Engineer: The target is the divalent cation tolerance protein CutA: MSEIALVYVLFGDRASAETIARDMVEERLAACANLLGEGQSIYPWEGRVETASEVPVLFKTAPARRDALMAALAQRHGYDLPAILSWPVSTTPDYATWVMKEAAG

The starting design is a 76-residue minibinder: QNVTLENLSPEVAALLAEAKRLEGELEARKAAGESSRMFLGKLKFIKQVIRRVENGELTERRAKRHLRSAIKRARQ

Backbone model:
């Protein structure tokens, strides 16, 4: 087994999600992005609980590229406090090799 | 090549003008008290896209893609 990084981020709409995800792959900050189905987010905001439709995106990238990917997402996301999370995951050696190659910069 | 304010294509110039018009509409709504996270997010996003285009950070293809996305989001 080999390790890669997952980065999870929610966007307020699909057009933003597609545009930013395409940038991250084109800039080789991520090997790929999986845009998931639109879901509801429930969160406190400015003293109230808001409900909003959001698009989750999962990025797969090299561990060495994770911080750069998260910083680029934070800069370009548009929210003041975007939900950008990451964790290491195990995967098969050939898939990890492919991820490392595509996210090498 | 990145676009600059000195070499905007007619299409990018038109998209940038529309984005600025929508930014102004969103600013007026903010001044009137609109404050949801999603609303503030669309305003910040369109401001960022305008800034990136004006600062020469994007190729023409990417500028069109980002401007169209920001316009669509602003109209939702």
């Amino acid at each position: 087994m080999s390790e890669i990084a997952l980065v999870y981020v929610l966007f307020g709409d699909r057009a933003s999600a597609e545009t930013i995800a395409r940038d991250m792959v084109e800039e080789r900050l991520a090997a790929c992005a999986n845009l998931l189905g639109e879901g509801q987010s429930i969160y406190p905001w400015e003293g109230r609980v808001e409900t909003a439709s959001e698009v989750p995106v999962l990025f797969k990238t090299a561990p060495a590229r994770r911080d750069a990917l998260m910083a680029a997402l934070a800069q370009r996301h548009g929210y003041d406090l975007p939900a950008i999370l990451s964790w290491p995951v195990s995967t098969t050696p050939d898939y990890a090799t492919w991820v490392m190659k595509e996210a090498a910069g | 090549q990145n676009v600059t304010l000195e070499n905007l294509s007619p299409e990018v110039a038109a998209l940038l003008a529309e984005a600025k018009r929508l930014e102004g509409e969103l600013e007026a709504r903010k001044a009137a008290g609109e404050s949801s996270r999603m609303f503030l997010g669309k305003l910040k996003f369109i401001k960022q896209v305008i800034r990136r285009v004006e600062n020469g950070e994007l190729t023409e293809r990417r500028a069109k893609r980002h401007l169209r996305s920001a316009i669509k989001r602003a109209r939702q």

How does it sit on the target?

Analyst: Every structure and binding outcome here is computed, not measured. In the binder's second helix, R37 lies against target Y43, W45 and Y79, and K44 pairs with target D80. The third helix runs along a target helix, where binder R61, R62 and R65 meet an acidic patch of target D23, E26 and E27.

Engineer: What does S35R+R73Y do?

Analyst: Predicted binding is improved, and this becomes the working design. In a binder loop, R35 keeps serine's backbone hydrogen bond to target W45 and adds a salt bridge to target E46. In the third helix, Y73 gives up arginine's salt bridge to target D13 and hydrogen bond to target S16, and rests against target G12 and D13. Either substitution could supply the gain.

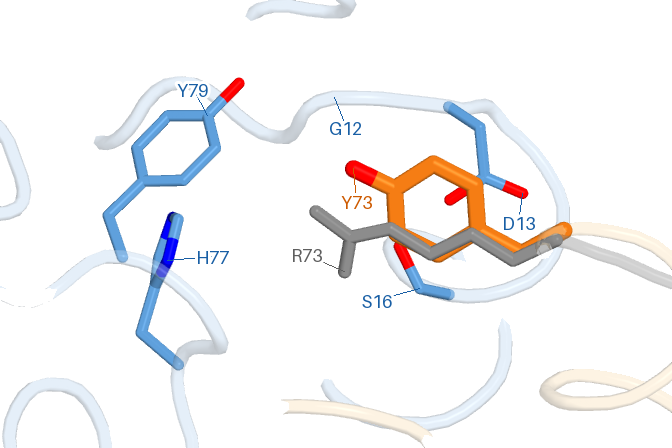
Binder R73Y near target G12, D13 and S16, with the old side chain gray, the new one orange and target residues blue. Each close-up shows one of several predicted models, with close polar atoms joined by dashes; the description keeps to bonds found in a majority of the models.

Engineer: And R37D+K44E, in the second helix?

Analyst: Predicted binding is greatly reduced. The design has no reliable placement, so its new contacts are unknown. Binder R37 and K44 normally pair with target E54 and D80, so reversing both charges probably sets acid against acid, while also removing arginine's aromatic packing.

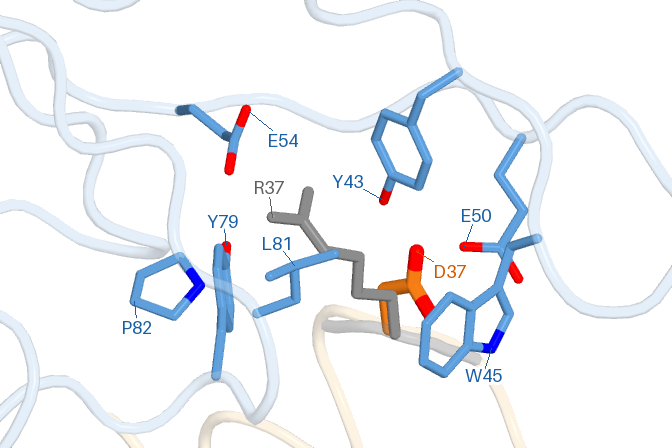
Binder R37D, laid onto the earlier design's pose, among target Y43, W45, E54 and Y79.

Engineer: How does R62H+S69D fare?

Analyst: It reduces predicted binding. Binder H62 replaces salt bridges to target D23 and E27 with a hydrogen bond to target E26. Binder D69 still bonds to target T19 but loses serine's hydrogen bonds to the backbone of target A15 and S16. A carboxylate may fit poorly so close to that helix.

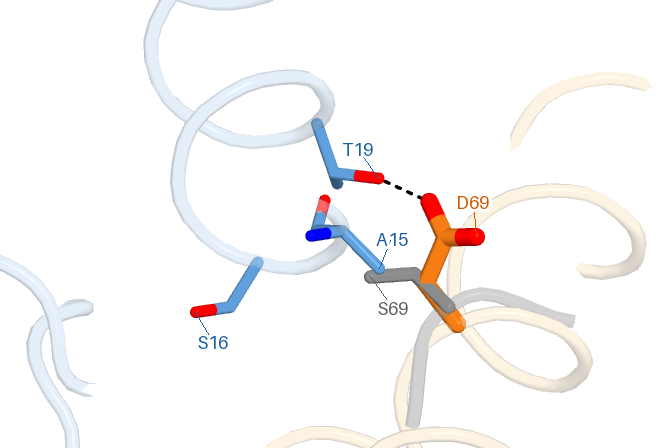
Binder S69D beside target A15, S16 and T19.

Engineer: What about K44A+R62I?

Analyst: Predicted binding is reduced. Binder A44 still touches target G78 but cannot pair with target D80, and I62 only grazes target D23. Losing salt bridges at both sites together is a plausible cause.

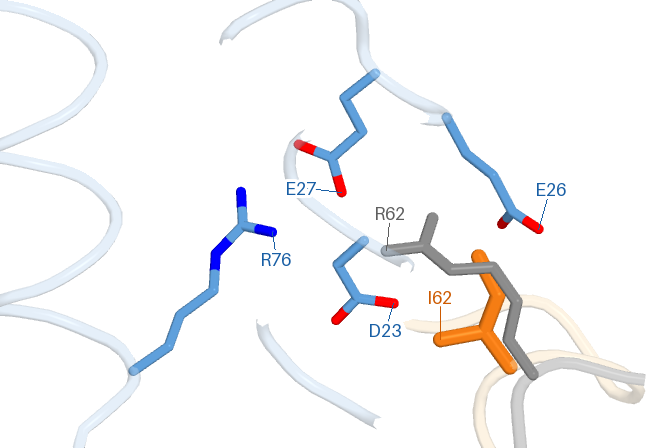
Binder R62I near target D23, E26, E27 and R76.

Engineer: What happens with R37S+K44I?

Analyst: Predicted binding is sharply reduced, and no dependable bound arrangement emerges. Neither substitution adds an acid, which suggests that losing the original side chains is damaging even without charge reversal. Serine is too short to reproduce binder R37's reach across the target's aromatic rings.

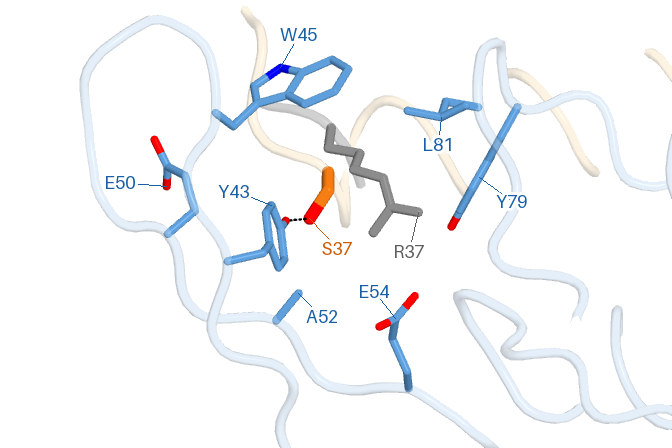
Binder R37S with target Y43, W45, E54 and Y79.

Engineer: And R52E+R65M?

Analyst: This design has reduced predicted binding. Binder E52 removes a positive charge near target R76 but finds no lasting partner. Binder M65 lies against target T19 and R22 without arginine's salt bridges to target D23 and E26, which may be the cost. Binder R37 also loses its pairing with target E54.

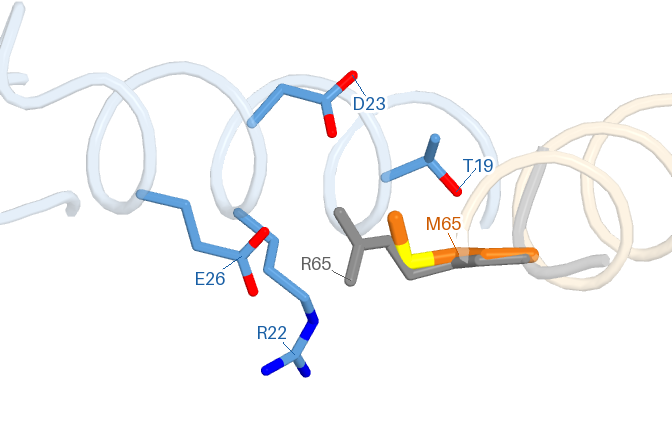
Binder R65M beside target T19, R22, D23 and E26.

Engineer: What comes of K44N+F45N?

Analyst: Predicted binding is essentially unchanged, so the working design stays. Binder N44 hydrogen-bonds to target D80 and the backbone of target G78, perhaps making up for the lost salt bridge. Binder N45 retains little of phenylalanine's packing on target S16, I20 and G78, while binder L40 gains contact with target W45.

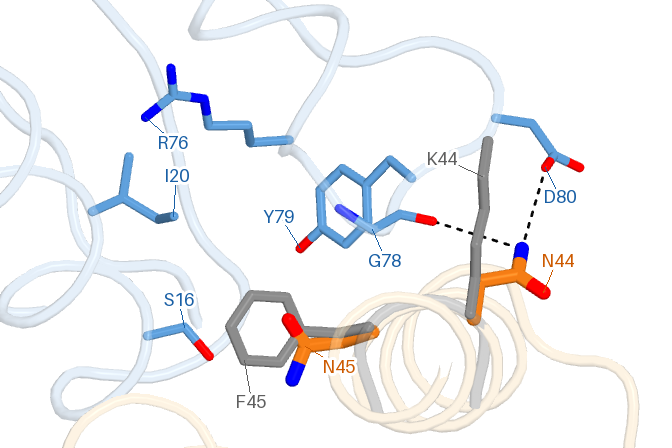
Binder K44N+F45N near target S16, I20, G78 and D80.

Engineer: How about M38Q alone?

Analyst: It improves predicted binding and joins the working design. In the second helix, methionine simply packs against target G12, A52 and Y79. Glutamine keeps the contact with target A52 and hydrogen-bonds to the backbone of target G12 and S53. An amide of similar length apparently satisfies backbone groups that methionine cannot.

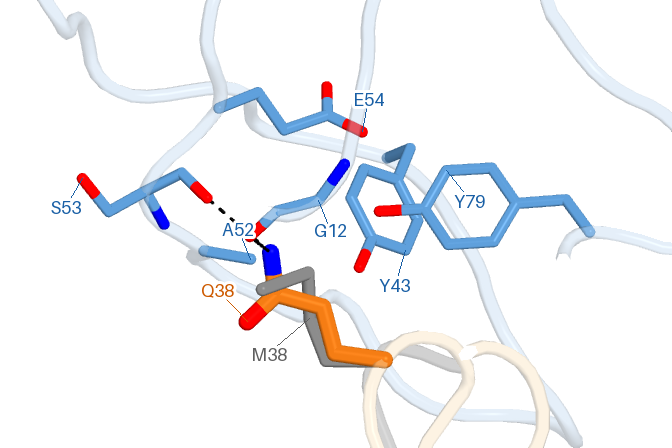
Binder M38Q among target G12, A52, S53 and Y79.

Engineer: What does R35V+Y73K give?

Analyst: Greatly reduced predicted binding. Binder V35 keeps the backbone bond to target W45 but loses contact with target E46, and binder R37 loses its salt bridge to target E54. Binder K73 trades tyrosine's packing on target G12 for bonds to target D13 and S16. In effect, both positions return to their starting contacts.

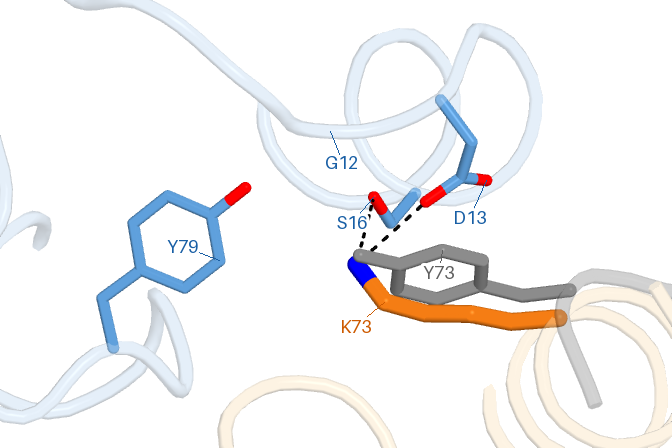
Binder Y73K beside target G12, D13 and S16.

Engineer: And R35K+R65K?

Analyst: Predicted binding is reduced, although both charges remain. Binder K35 touches target E46 without a salt bridge, and K65 pairs with target E18 instead of target D23 and E26. Arginine's longer reach and broad, forked tip may matter at one or both sites.

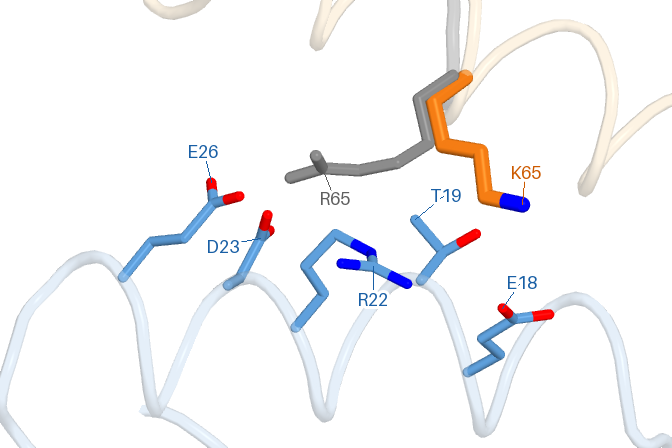
Binder R65K with target E18, T19, D23 and E26.

Engineer: Where does R62L+K72E land?

Analyst: Predicted binding is about unchanged, and the pair is not kept. Binder L62 loses the salt bridges to target D23 and E27, while E72 touches target A15 as lysine does. Those bridges seem dispensable here, so position 62 may not by itself explain the earlier reductions.

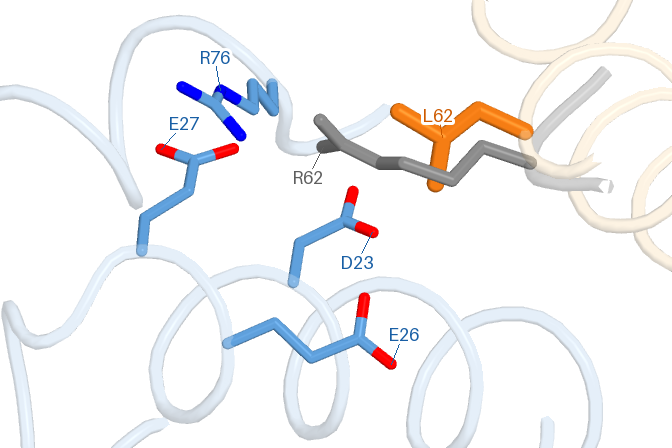
Binder R62L near target D23, E26 and E27.

Engineer: What about Q48R+Y73F?

Analyst: That reduces predicted binding. In the second helix, binder R48 bonds to the backbone of target Q75, giving up glutamine's backbone bond and packing at target R76. Binder F73 touches target G12 and D13 just as tyrosine does, so the contacts do not show whether the missing hydroxyl matters.

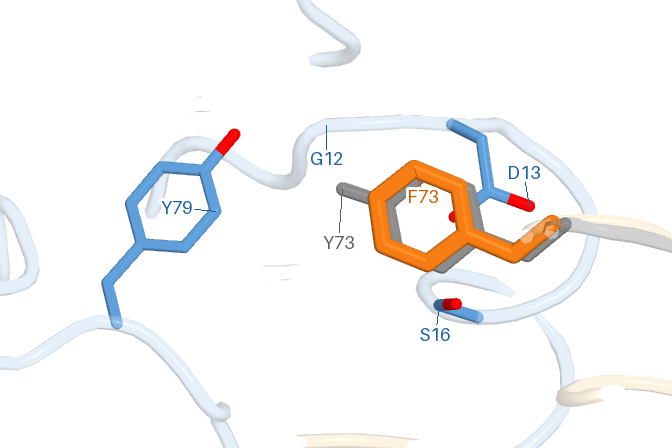
Binder Y73F with target G12, D13, S16 and Y79.

Engineer: And Q48E+Y73V, at the same positions?

Analyst: Again predicted binding is reduced. Binder E48 shifts from target R76 to Q75, and the smaller V73 keeps target D13 but loses target G12. Binder R37 and S69 also lose hydrogen bonds, so the cost may be spread out, despite a new salt bridge from binder R52 to target E27.

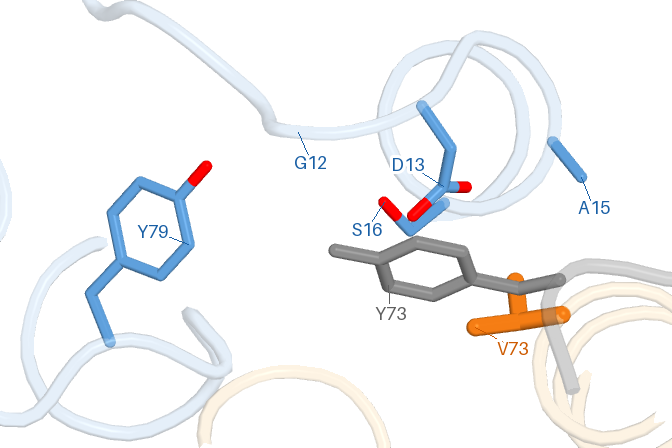
Binder Y73V near target G12, D13, A15 and S16.

Engineer: How does Q48K+H66N do?

Analyst: Predicted binding is improved, and both substitutions carry forward. Binder K48 bonds to the backbone of target Q75 and H77 rather than target R76. A target helix ends there, and its exposed carbonyls should suit a positive amine. In the third helix, binder N66 preserves histidine's contacts with target T19 and D23. The contacts change more at 48, but neither substitution is tested alone.

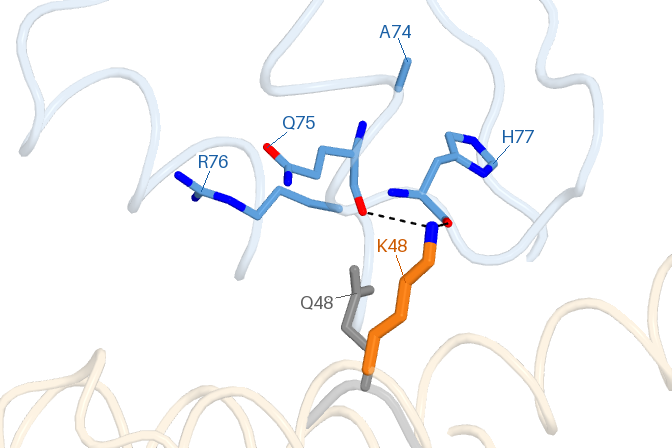
Binder Q48K beside target Q75, R76 and H77.

Engineer: What is the effect of L16F+S69A?

Analyst: Improved predicted binding makes this the working design. Binder F16, in the first helix, has no stable target contact, like the leucine it replaces. Binder A69 sheds serine's hydrogen bonds to the target backbone but stays against target A15 and T19. Meanwhile binder R52 pairs with target D23, N66 bonds to target T19, and Y73 reaches target S16. Alanine may let the helices settle together, though F16 could act through the binder's fold.

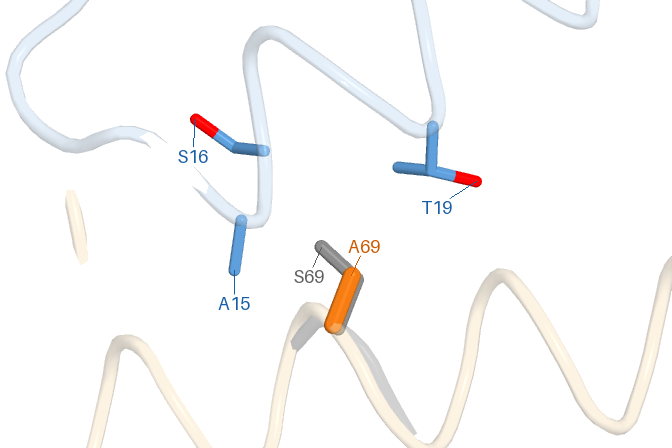
Binder S69A with target A15, S16 and T19.

Engineer: And F45V+A69G?

Analyst: Predicted binding is strongly reduced. Binder V45 loses the ring's packing on target S16 and I20, and G69 hardly reaches target A15 and T19. Binder R52 and R62 also lose their salt bridges to target D23. Since the earlier design with N45 tolerates losing the ring, the cause may be lost packing at 69, or valine and glycine both being poorer helix formers.

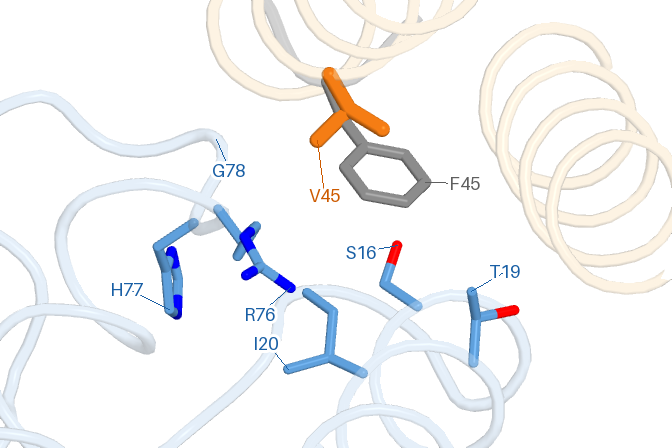
Binder F45V near target S16, I20 and G78.

Engineer: What follows from R65M+N66D?

Analyst: Predicted binding is greatly reduced. Binder M65 still touches target R22 but forfeits the salt bridges to target D23 and E26. Binder D66 keeps a hydrogen bond to target T19 while placing a negative charge beside target D23, asparagine's partner. Lost attraction and added repulsion probably combine.

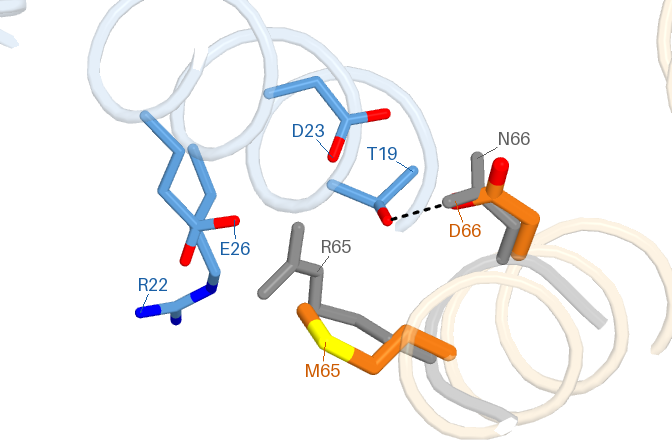
Binder R65M+N66D facing target T19, R22, D23 and E26.

Engineer: How about K48N+Y73R?

Analyst: It sharply reduces predicted binding. The shorter binder N48 bonds to the backbone of target Q75 but misses target H77. Binder R73 regains its salt bridge to target D13 yet loses packing on target G12, and binder R62 and N66 lose bonds too. This fits a preference for tyrosine at 73, without isolating it.

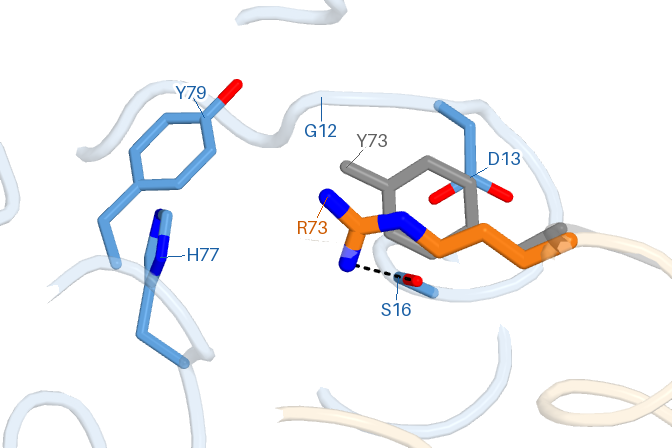
Binder Y73R beside target G12, D13 and S16.

Engineer: Which design is best overall?

Analyst: The one carrying L16F+S35R+M38Q+Q48K+H66N+S69A+R73Y. Its predicted binding is greatly improved over the start, and its interface is modelled with confidence. Its sequence is: QNVTLENLSPEVAALFAEAKRLEGELEARKAAGERSRQFLGKLKFIKKVIRRVENGELTERRAKRNLRAAIKYARQ

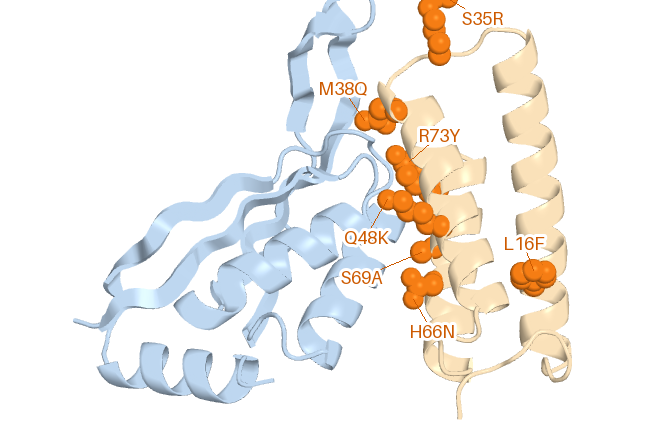
The final complex, with the target pale blue, the binder pale orange and side chains that differ from the start as orange spheres.

Engineer: So what does this target want from a binder?

Analyst: The predictions favor arginines facing its acids: binder R35 at target E46, R65 at target D23 and E26, and R37 at target E54 and the neighboring aromatic rings. They favor side chains that bond to the target backbone, glutamine at binder 38 and lysine at 48, and a polar partner for target D80 at binder 44. Along the binder's third helix, they favor a neutral hydrogen bonder at 66, a compact alanine at 69 and tyrosine at 73, while 62 and 72 appear more tolerant.

They disfavor designs with acids at binder 37, 44, 66 or 69, short side chains at 37, methionine or lysine at 65, or valine at 45 together with glycine at 69. Positive charge alone is not enough, since designs that swap binder Y73 for a salt bridge to target D13 have reduced predicted binding. Only M38Q is tested alone, so the other preferences are inferred from paired substitutions.